Designing a minibinder against an Actinomycetota protein-tyrosine-phosphatase

The target is a protein-tyrosine-phosphatase from Actinomycetota.

Target sequence: MRQISVAMVCLGNICRSPMAAAVLVGKSQNLTSPKVHVSSSGTSSWNVGQGPHPTSKLVWEKAGYLHSHTASQFKVNDYFVHDYILVMDSSNFENVLSLSPSQEDAAKVFYLRSFDKALADIDPLSSDYFKLEVPDPYNQPEESYEKVLAMIESAVDGFLERVIQDHGA

Starting binder sequence: RSEEERYEAARRRAREIAKGMSEEEKRLLERIVEGIRGMPRQLALILNLIASMPPERRRAFLENLA

Computed backbone of the complex, before any changes:
């Protein structure tokens, strides 16, 4: 049985990365080739031990996703455990890469939205790479979390298509 | 576009970014470019991250990753 392990990473591990993990679990739970394992963590320790932000949880539950979450901090050992490390923004990207044990491990790190098929024509060498970010909805109304959920769903759909293509046969 | 074409585009971008770097920073950047050549899309994203950094954070980042 083929398996892959995925880490979703944002700043605080209460809004974006737990939502992204919930979505990936929900969309991959019936997939057996490859079997997908998901975790999430944050680049800071601020919220370690806390559950998800209540608005994020409300929004993903209203959309039909189920996910238990306790915030943790991203650590160098996550490079060894995961095949893909999916970050939400450029600050996450920089902080995760600063912990990379090697250049080979650094290649495991992607913006989550780099898998979004709707963004496929963005040249990663161009100045438009900021469009690959998922904005932080913290301190914003529920509508901002819904917008973030839509971004995450689209990116996860593309991610799963790529994973099935690359690992499923 | 082939993987080779993507890598060559990334190398051209790296030379552009290197203008204005010290000789040591250029050496570190070249090591990163060659080390990640097997994953050109990832290299491209890393190069754009480096280009966006203020100089004081850039040196430390290059030293760690190179």
């Amino acid at each position: 049985m083929r398996q892959i392990s995925v880490a979703m990473v944002c700043l605080g591990n209460i809004c974006r990365s737990p939502m992204a993990a919930a979505v990936l679990v929900g969309k991959s739970q019936n997939l057996t080739s490859p079997k997908v394992h998901v975790s999430s963590s944050g680049t800071s320790s601020w919220n370690v031990g806390q559950g998800p932000h209540p608005t994020s949880k409300l929004v993903w539950e209203k959309a039909g996703y189920l996910h238990s979450h306790t915030a943790s901090q991203f650590k160098v050992n996550d490079y060894f455990v995961h095949d893909y490390i999916l970050v939400m923004d450029s600050s996450n990207f920089e902080n995760v890469l600063s912990l990379s044990p090697s250049q080979e491990d650094a290649a495991k790190v992607f913006y989550l939205r780099s898998f979004d098929k709707a963004l496929a024509d963005i040249d990663p060498l161009s100045s438009d790479y900021f469009k690959l970010e998922v904005p932080d909805p913290y301190n914003q109304p529920e509508e901002s979390y819904e917008k973030v959920l839509a971004m995450i769903e689209s990116a996860v759909d593309g991610f799963l298509e790529r994973v099935i293509q690359d690992h499923g046969a | 576009r082939s993987e080779e074409e993507r890598y060559e585009a990334a190398r051209r971008r790296a030379r552009e970014i290197a203008k204005g770097m010290s000789e040591e920073e250029k050496r570190l950047l070249e090591r990163i470019v060659e080390g990640i050549r097997g994953m050109p899309r990832q290299l491209a994203l890393i190069l754009n991250l480096i280009a966006s950094m203020p100089p004081e954070r850039r040196r430390a980042f290059l030293e760690n990753l190179a």

All structures and outcomes described here are computed predictions, and none has been measured in an experiment.

Round 1. Ser52Lys leaves predicted binding about the same. Ser52, on the binder's third helix, only grazes target Tyr129, whereas the longer lysine lies against the tyrosine and forms a hydrogen bond with it. The added contact may be offset by the cost of holding a flexible side chain still. The starting design remains the best design so far.

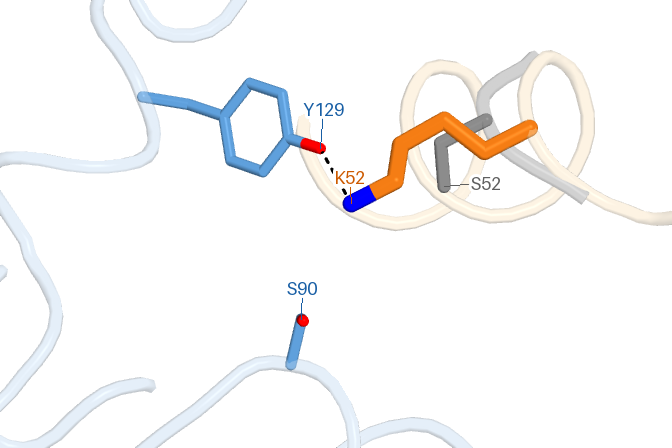
Ser52Lys, with the old side chain in gray, the new one in orange, and target Ser90 and Tyr129 in blue. Here and below, any dashes link polar atoms that lie close in one sampled model; the text goes by what most predictions agree on, which may be fewer bonds.

Round 2. With Glu8Arg, the design ranks about level with the starting one. This position on the binder's first helix makes no lasting contact with the target as either glutamate or arginine, which probably explains why reversing its charge matters so little. The substitution is not kept.

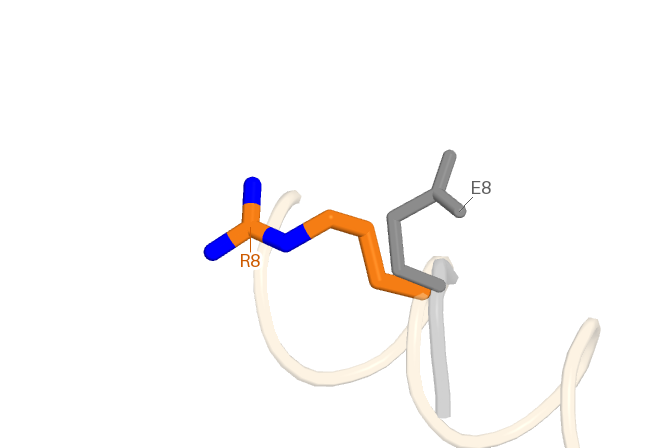
Glu8Arg, with no target residue near enough to be shown.

Round 3. Ile46Leu is predicted to diminish binding sharply. Ile46, on the binder's third helix, rests against target Leu97, while leucine only brushes that residue and target Phe93. The two side chains are equal in size and both hydrophobic, but isoleucine branches closer to the backbone. This nonpolar patch therefore appears to be selective for shape, and Ile46 stays.

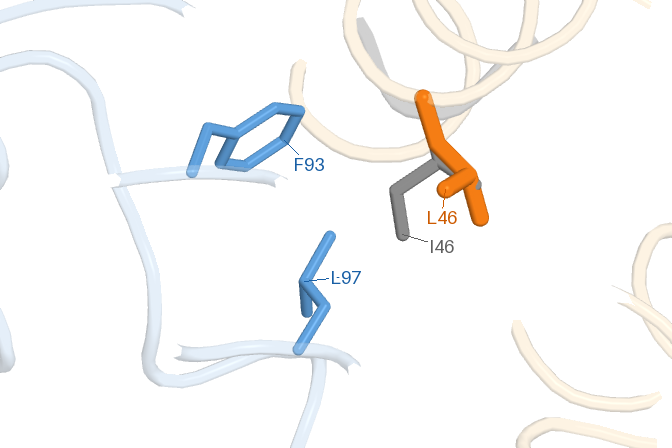
Ile46Leu beside target Phe93 and Leu97.

Round 4. Arg13His/Arg31Ala/Ile32Tyr ranks far worse than the best design so far. Before the change, Arg13 on the binder's first helix lies against target Leu125, and Arg31 and Ile32 on its second helix lightly touch target Gln103. The variant cannot be placed reliably on the target, so its contacts are unknown. Losing the long arginines or accommodating a bulky tyrosine could each be responsible, and all three substitutions are dropped.

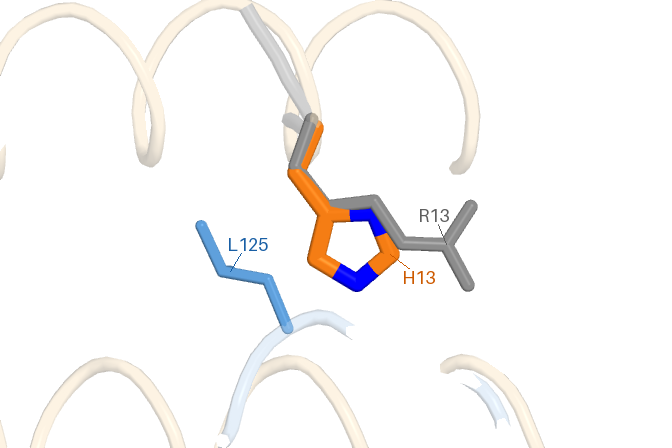
Arg13His near target Leu125, with the variant superimposed on the earlier design's pose.

Round 5. Arg41Gln makes little difference to the modelled interaction. Arg41, on the binder's third helix, skims target Pro124, and the shorter, neutral glutamine makes a similarly faint contact with target Ser114. Neither seems to contribute much, suggesting that the positive charge here is dispensable. The starting design is retained.

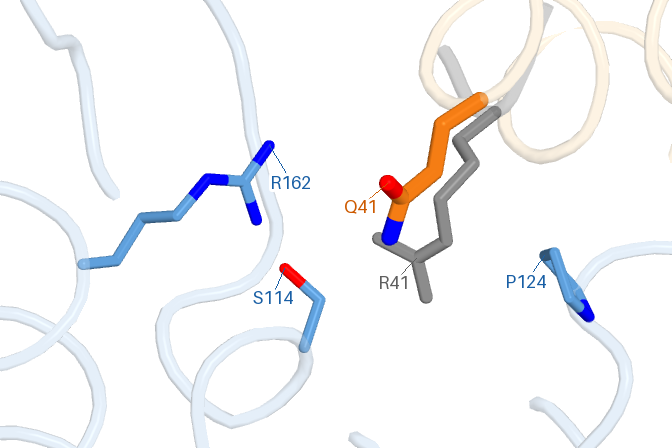
Arg41Gln with target Ser114, Pro124 and Arg162.

Round 6. After Glu4Arg, predicted binding is essentially unchanged. The position lies early in the binder's first helix, and neither side chain holds a contact with the target. As in round 2, the reversed charge appears to have no direct partner, and it is not carried forward.

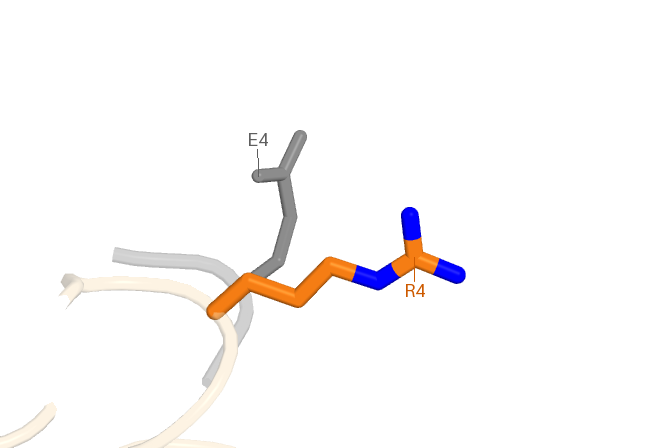
Glu4Arg, with no target residue within drawing distance.

Round 7. The Leu45Asn variant is predicted to bind more weakly. Leu45, on the binder's third helix, nestles among target Phe93, Tyr111 and Pro124, but asparagine keeps only the Phe93 contact. Binder Asn48 also loses its hydrogen bond to the backbone of target Ser126. A smaller, polar amide is probably a poor match for this group of rings, and the disturbance seems to spread one turn along the helix. Leu45 is retained.

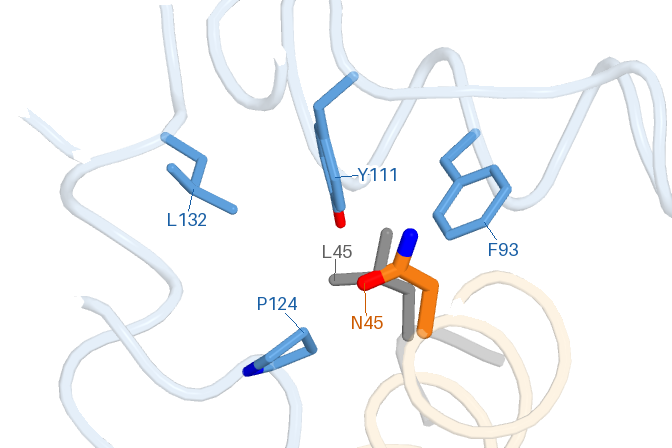
Leu45Asn among target Phe93, Tyr111, Pro124 and Leu132.

Round 8. With Met39His, the modelled interaction gets stronger. The residue sits in the loop between the binder's second and third helices, and it lies against target Ala107 both before and after, so the contacts do not explain the gain. One possibility is that a compact ring settles there more readily than a flexible methionine. This variant becomes the best design so far, and His39 is carried forward.

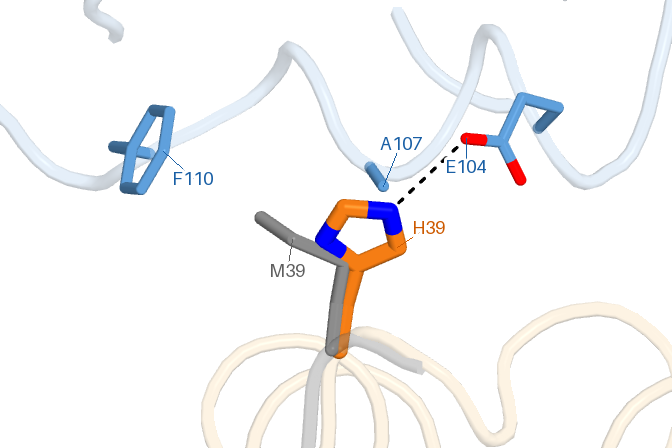
Met39His with target Glu104, Ala107 and Phe110.

Round 9. Ser52Lys, now made on the His39 design, ranks about the same as that design. Lysine again turns a glancing contact with target Tyr129 into close packing and a hydrogen bond. Binder Ile46 gains contact with target Phe93, and binder Asn48 meets target Leu125 and bonds to its backbone, while binder Gln42 loses its packing against target Ala107. The fuller set of contacts brings no clear predicted benefit, so the substitution is not adopted in this round.

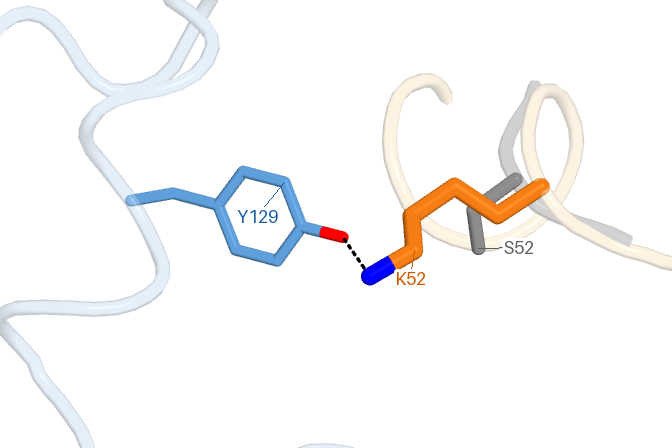
Ser52Lys next to target Tyr129.

Round 10. Gly35Thr makes predicted binding much weaker. Gly35, on the binder's second helix, hardly reaches target Gln103, whereas threonine hydrogen-bonds to it and presses against both it and target Glu104. Binder Ile32 also closes in on Gln103, but the bond from the backbone of binder Leu65 to that glutamine disappears. The new side chain may crowd Gln103 or draw it out of a more useful arrangement. Gly35 stays.

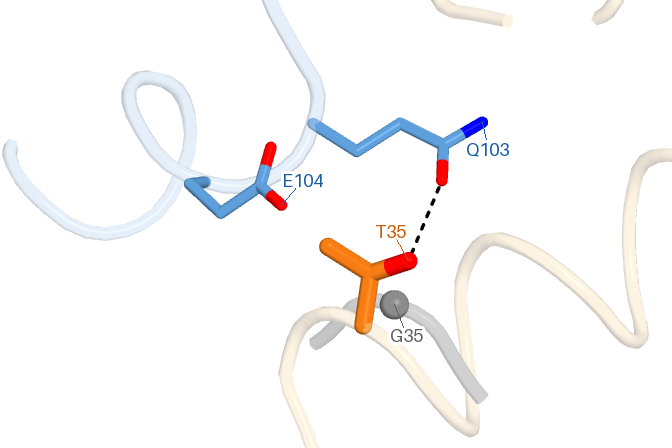
Gly35Thr facing target Gln103 and Glu104.

Round 11. Ile36Tyr/Arg57Phe/Leu65Tyr is predicted to diminish binding greatly. In the best design so far, Ile36 on the second helix contacts target Gln103. On the binder's fourth helix, Arg57 forms a salt bridge with target Glu94, and the Leu65 backbone bonds to target Gln103. No dependable bound arrangement emerges for the variant. Phenylalanine cannot form the salt bridge, and the added rings may be hard to accommodate together, but these effects cannot be separated. The set is discarded.

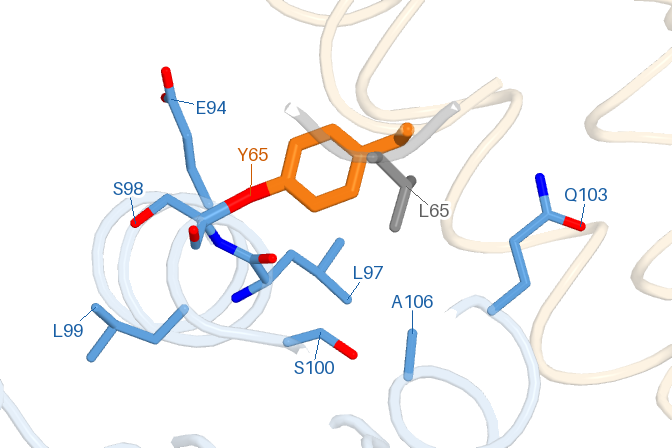
Leu65Tyr with nearby target residues, including Leu97, Ser98 and Gln103.

Round 12. The Ile36Phe/Arg41Gln/Ser52Lys variant is predicted to bind more tightly. Binder Phe36 keeps isoleucine's contact with target Gln103 and extends over target Ala106 and Ala107, whose small side chains plausibly leave room for a ring. Binder Gln41 just brushes target Pro124, where arginine grazed target Ile122 as well, and binder Lys52 again lies along and bonds to target Tyr129. Elsewhere, binder Leu45 reaches target Tyr129, binder Ile46 reaches target Phe93, and binder Asn64 bonds to the backbone of target Leu97. In exchange, binder Gln42 stops packing against target Ala107, and binder Asn48 loses its bond to the backbone of target Ser126. Arg41Gln and Ser52Lys each change little on earlier designs, but Ile36Phe is not tried alone, so the gain belongs to the combination. All three join His39 in the best design so far.

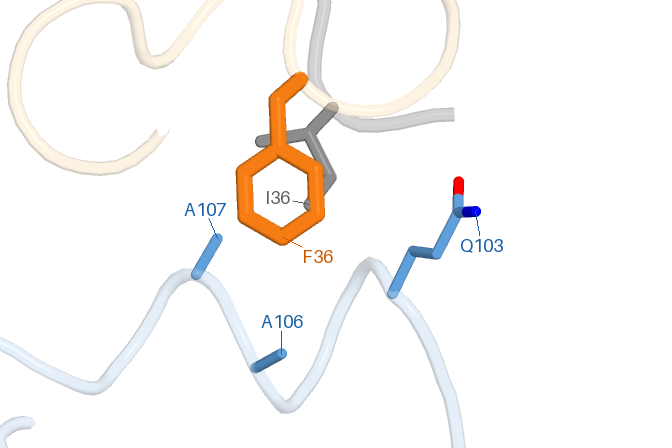
Ile36Phe with target Gln103, Ala106 and Ala107.

Round 13. Glu63Lys has no appreciable effect on predicted binding. Although it sits on the binder's fourth helix next to the interface residue Asn64, neither glutamate nor lysine engages the target steadily. Consecutive side chains in a helix point in different directions, so being next to a contact residue need not make a position important. Glu63 is kept.

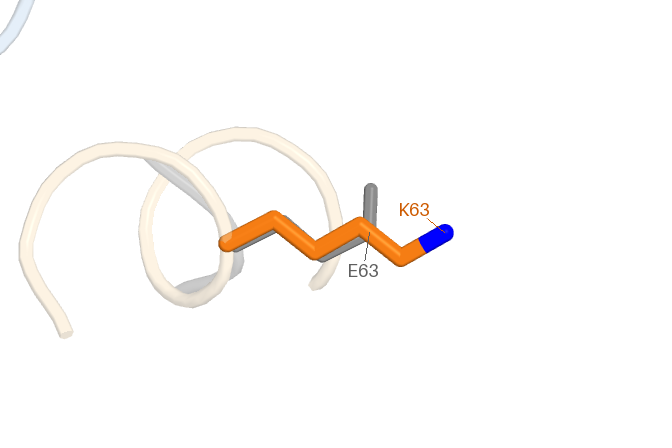
Glu63Lys, with no target residue close enough to appear.

Round 14. With Glu3Arg, the modelled interaction holds about steady. Neither side chain at this first-helix position of the binder has a persistent target partner. The hydrogen bond from binder Asn64 to the backbone of target Leu97 is lost without an evident penalty, which suggests that it is marginal. The best design so far is unchanged.

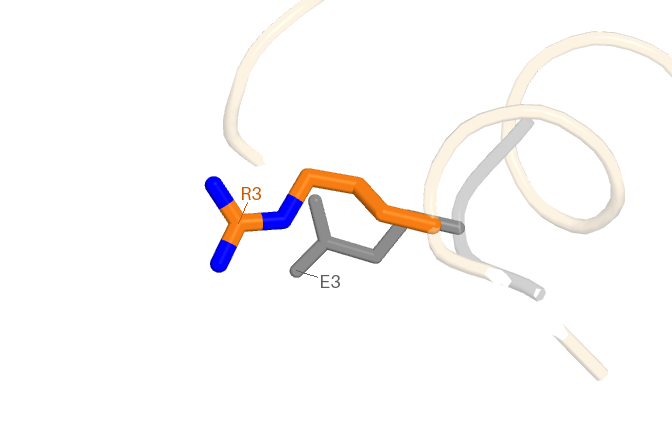
Glu3Arg, with the target too distant to be drawn.

Round 15. Glu4Arg, this time on the round 12 design, ranks about equal to it. The position still has no stable contact with the target before or after the change. The bond between binder Asn64 and the backbone of target Leu97 drops out here too, supporting the inference that little depends on it. The substitution is left out.

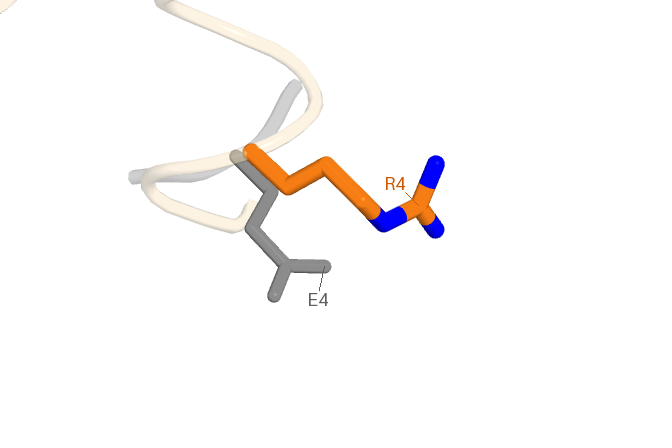
Glu4Arg, with no target residue near enough to include.

Round 16. Under Gln42Ala/Asn48Leu/Phe61Tyr, the modelled interaction gets far weaker. On the binder's third helix, Gln42 ordinarily bonds to the backbone of target Ala107 and leans on target Phe110, while Asn48 bonds to the backbone of target Pro124 and touches target Tyr129. Phe61, on the binder's fourth helix, covers target Glu94 and Leu97. The variant's placement is too uncertain to give new contacts. Alanine and leucine cannot make those side-chain hydrogen bonds, and tyrosine adds a hydroxyl that may be costly to bury, but no single substitution can be blamed. None is kept.

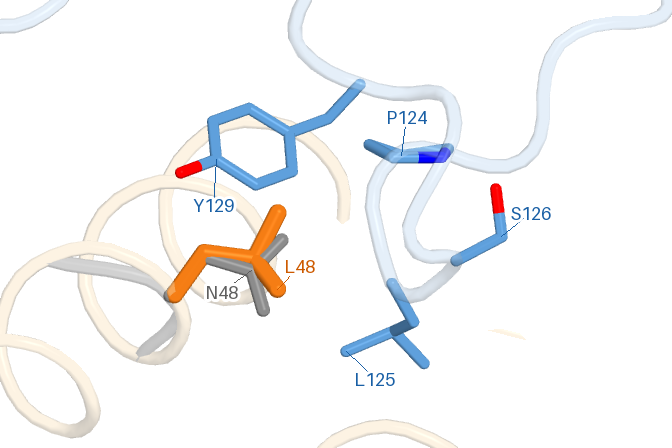
Asn48Leu with target Pro124, Leu125, Ser126 and Tyr129, the variant overlaid on the earlier design's pose.

Round 17. Ala44Tyr ranks much worse than the best design so far. Ala44, on the binder's third helix, fits against Pro124 and Leu125 in a target loop, and tyrosine retains only the Pro124 contact. The helix probably approaches this loop so closely that a methyl group fits where a large ring cannot. Ala44 remains.

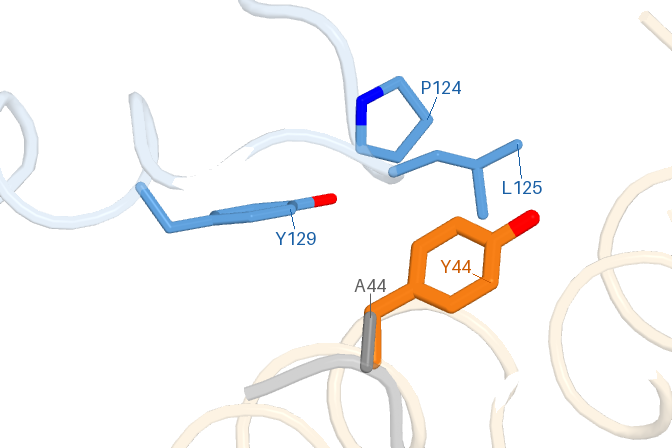
Ala44Tyr beside target Pro124, Leu125 and Tyr129.

Round 18. The Leu28Ala variant is predicted to bind about as well as the best design so far. Position 28, on the binder's second helix, has no sustained target contact with either side chain. Its bulk thus seems unnecessary for the interface, though this does not establish whether it helps the binder fold. Leu28 is retained.

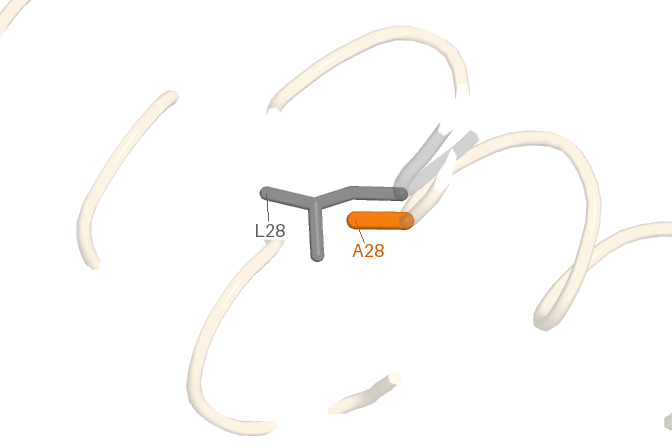
Leu28Ala, with no target residue in drawing range.

Round 19. With Leu47Phe, predicted binding is far weaker. Both leucine and phenylalanine at this position on the binder's third helix make only slight contact with target Leu125, so the contacts leave the loss unexplained. The larger, rigid ring might disturb the packing among the binder's own helices. The substitution is rejected.

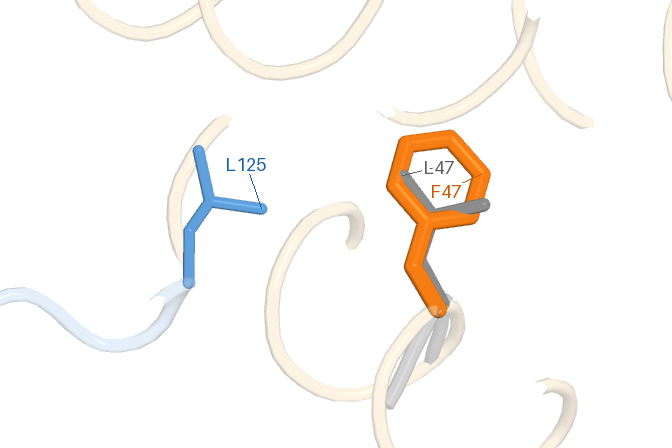
Leu47Phe near target Leu125.

The best design overall is the one from round 12, which carries Ile36Phe/Met39His/Arg41Gln/Ser52Lys relative to the start. It ranks far better than the starting design, and its interface is predicted with confidence.

Final binder sequence: RSEEERYEAARRRAREIAKGMSEEEKRLLERIVEGFRGHPQQLALILNLIAKMPPERRRAFLENLA

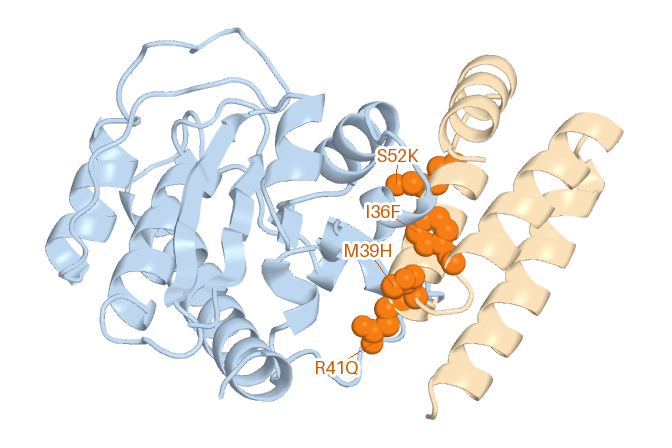
The final complex, with the target in pale blue, the binder in pale orange, and the side chains that differ from the start as orange spheres.

The predictions favor a binder whose third helix lays well-fitted nonpolar side chains across target Phe93, Leu97, Tyr111, Pro124 and Leu125. That means a small alanine at binder position 44, a hydrophobic leucine at 45 and the particular branching of isoleucine at 46. Leucine is also preferred to phenylalanine at 47, despite its slight contact. Binder Leu49 extends this surface over target Phe93 and Glu94, although no alternative is tested there.

Around target Gln103, Ala106 and Ala107, the predictions favor histidine at binder position 39, the only substitution that improves the ranking alone, and glycine over threonine at 35. Phe36 is favored as part of a set with Gln41 and Lys52. The best design also keeps the amides of Gln42 and Asn48 bonded to the target backbone, Arg57 paired with target Glu94, Phe61 against target Glu94 and Leu97, and the Leu65 backbone bonded to target Gln103. These are sensible to preserve, though the evidence for them comes only from grouped substitutions.

The predictions disfavor a bulky ring at binder position 44 or 47, a polar amide at 45 and altered branching at 46. They are largely indifferent to charge reversals at binder positions 3, 4, 8 and 63, and to a shorter side chain at 28. A new hydrogen bond is not enough to improve predicted binding at either 35 or 52, so the modelled target appears to reward a close fit that preserves the main existing contacts more than the simple addition of new ones.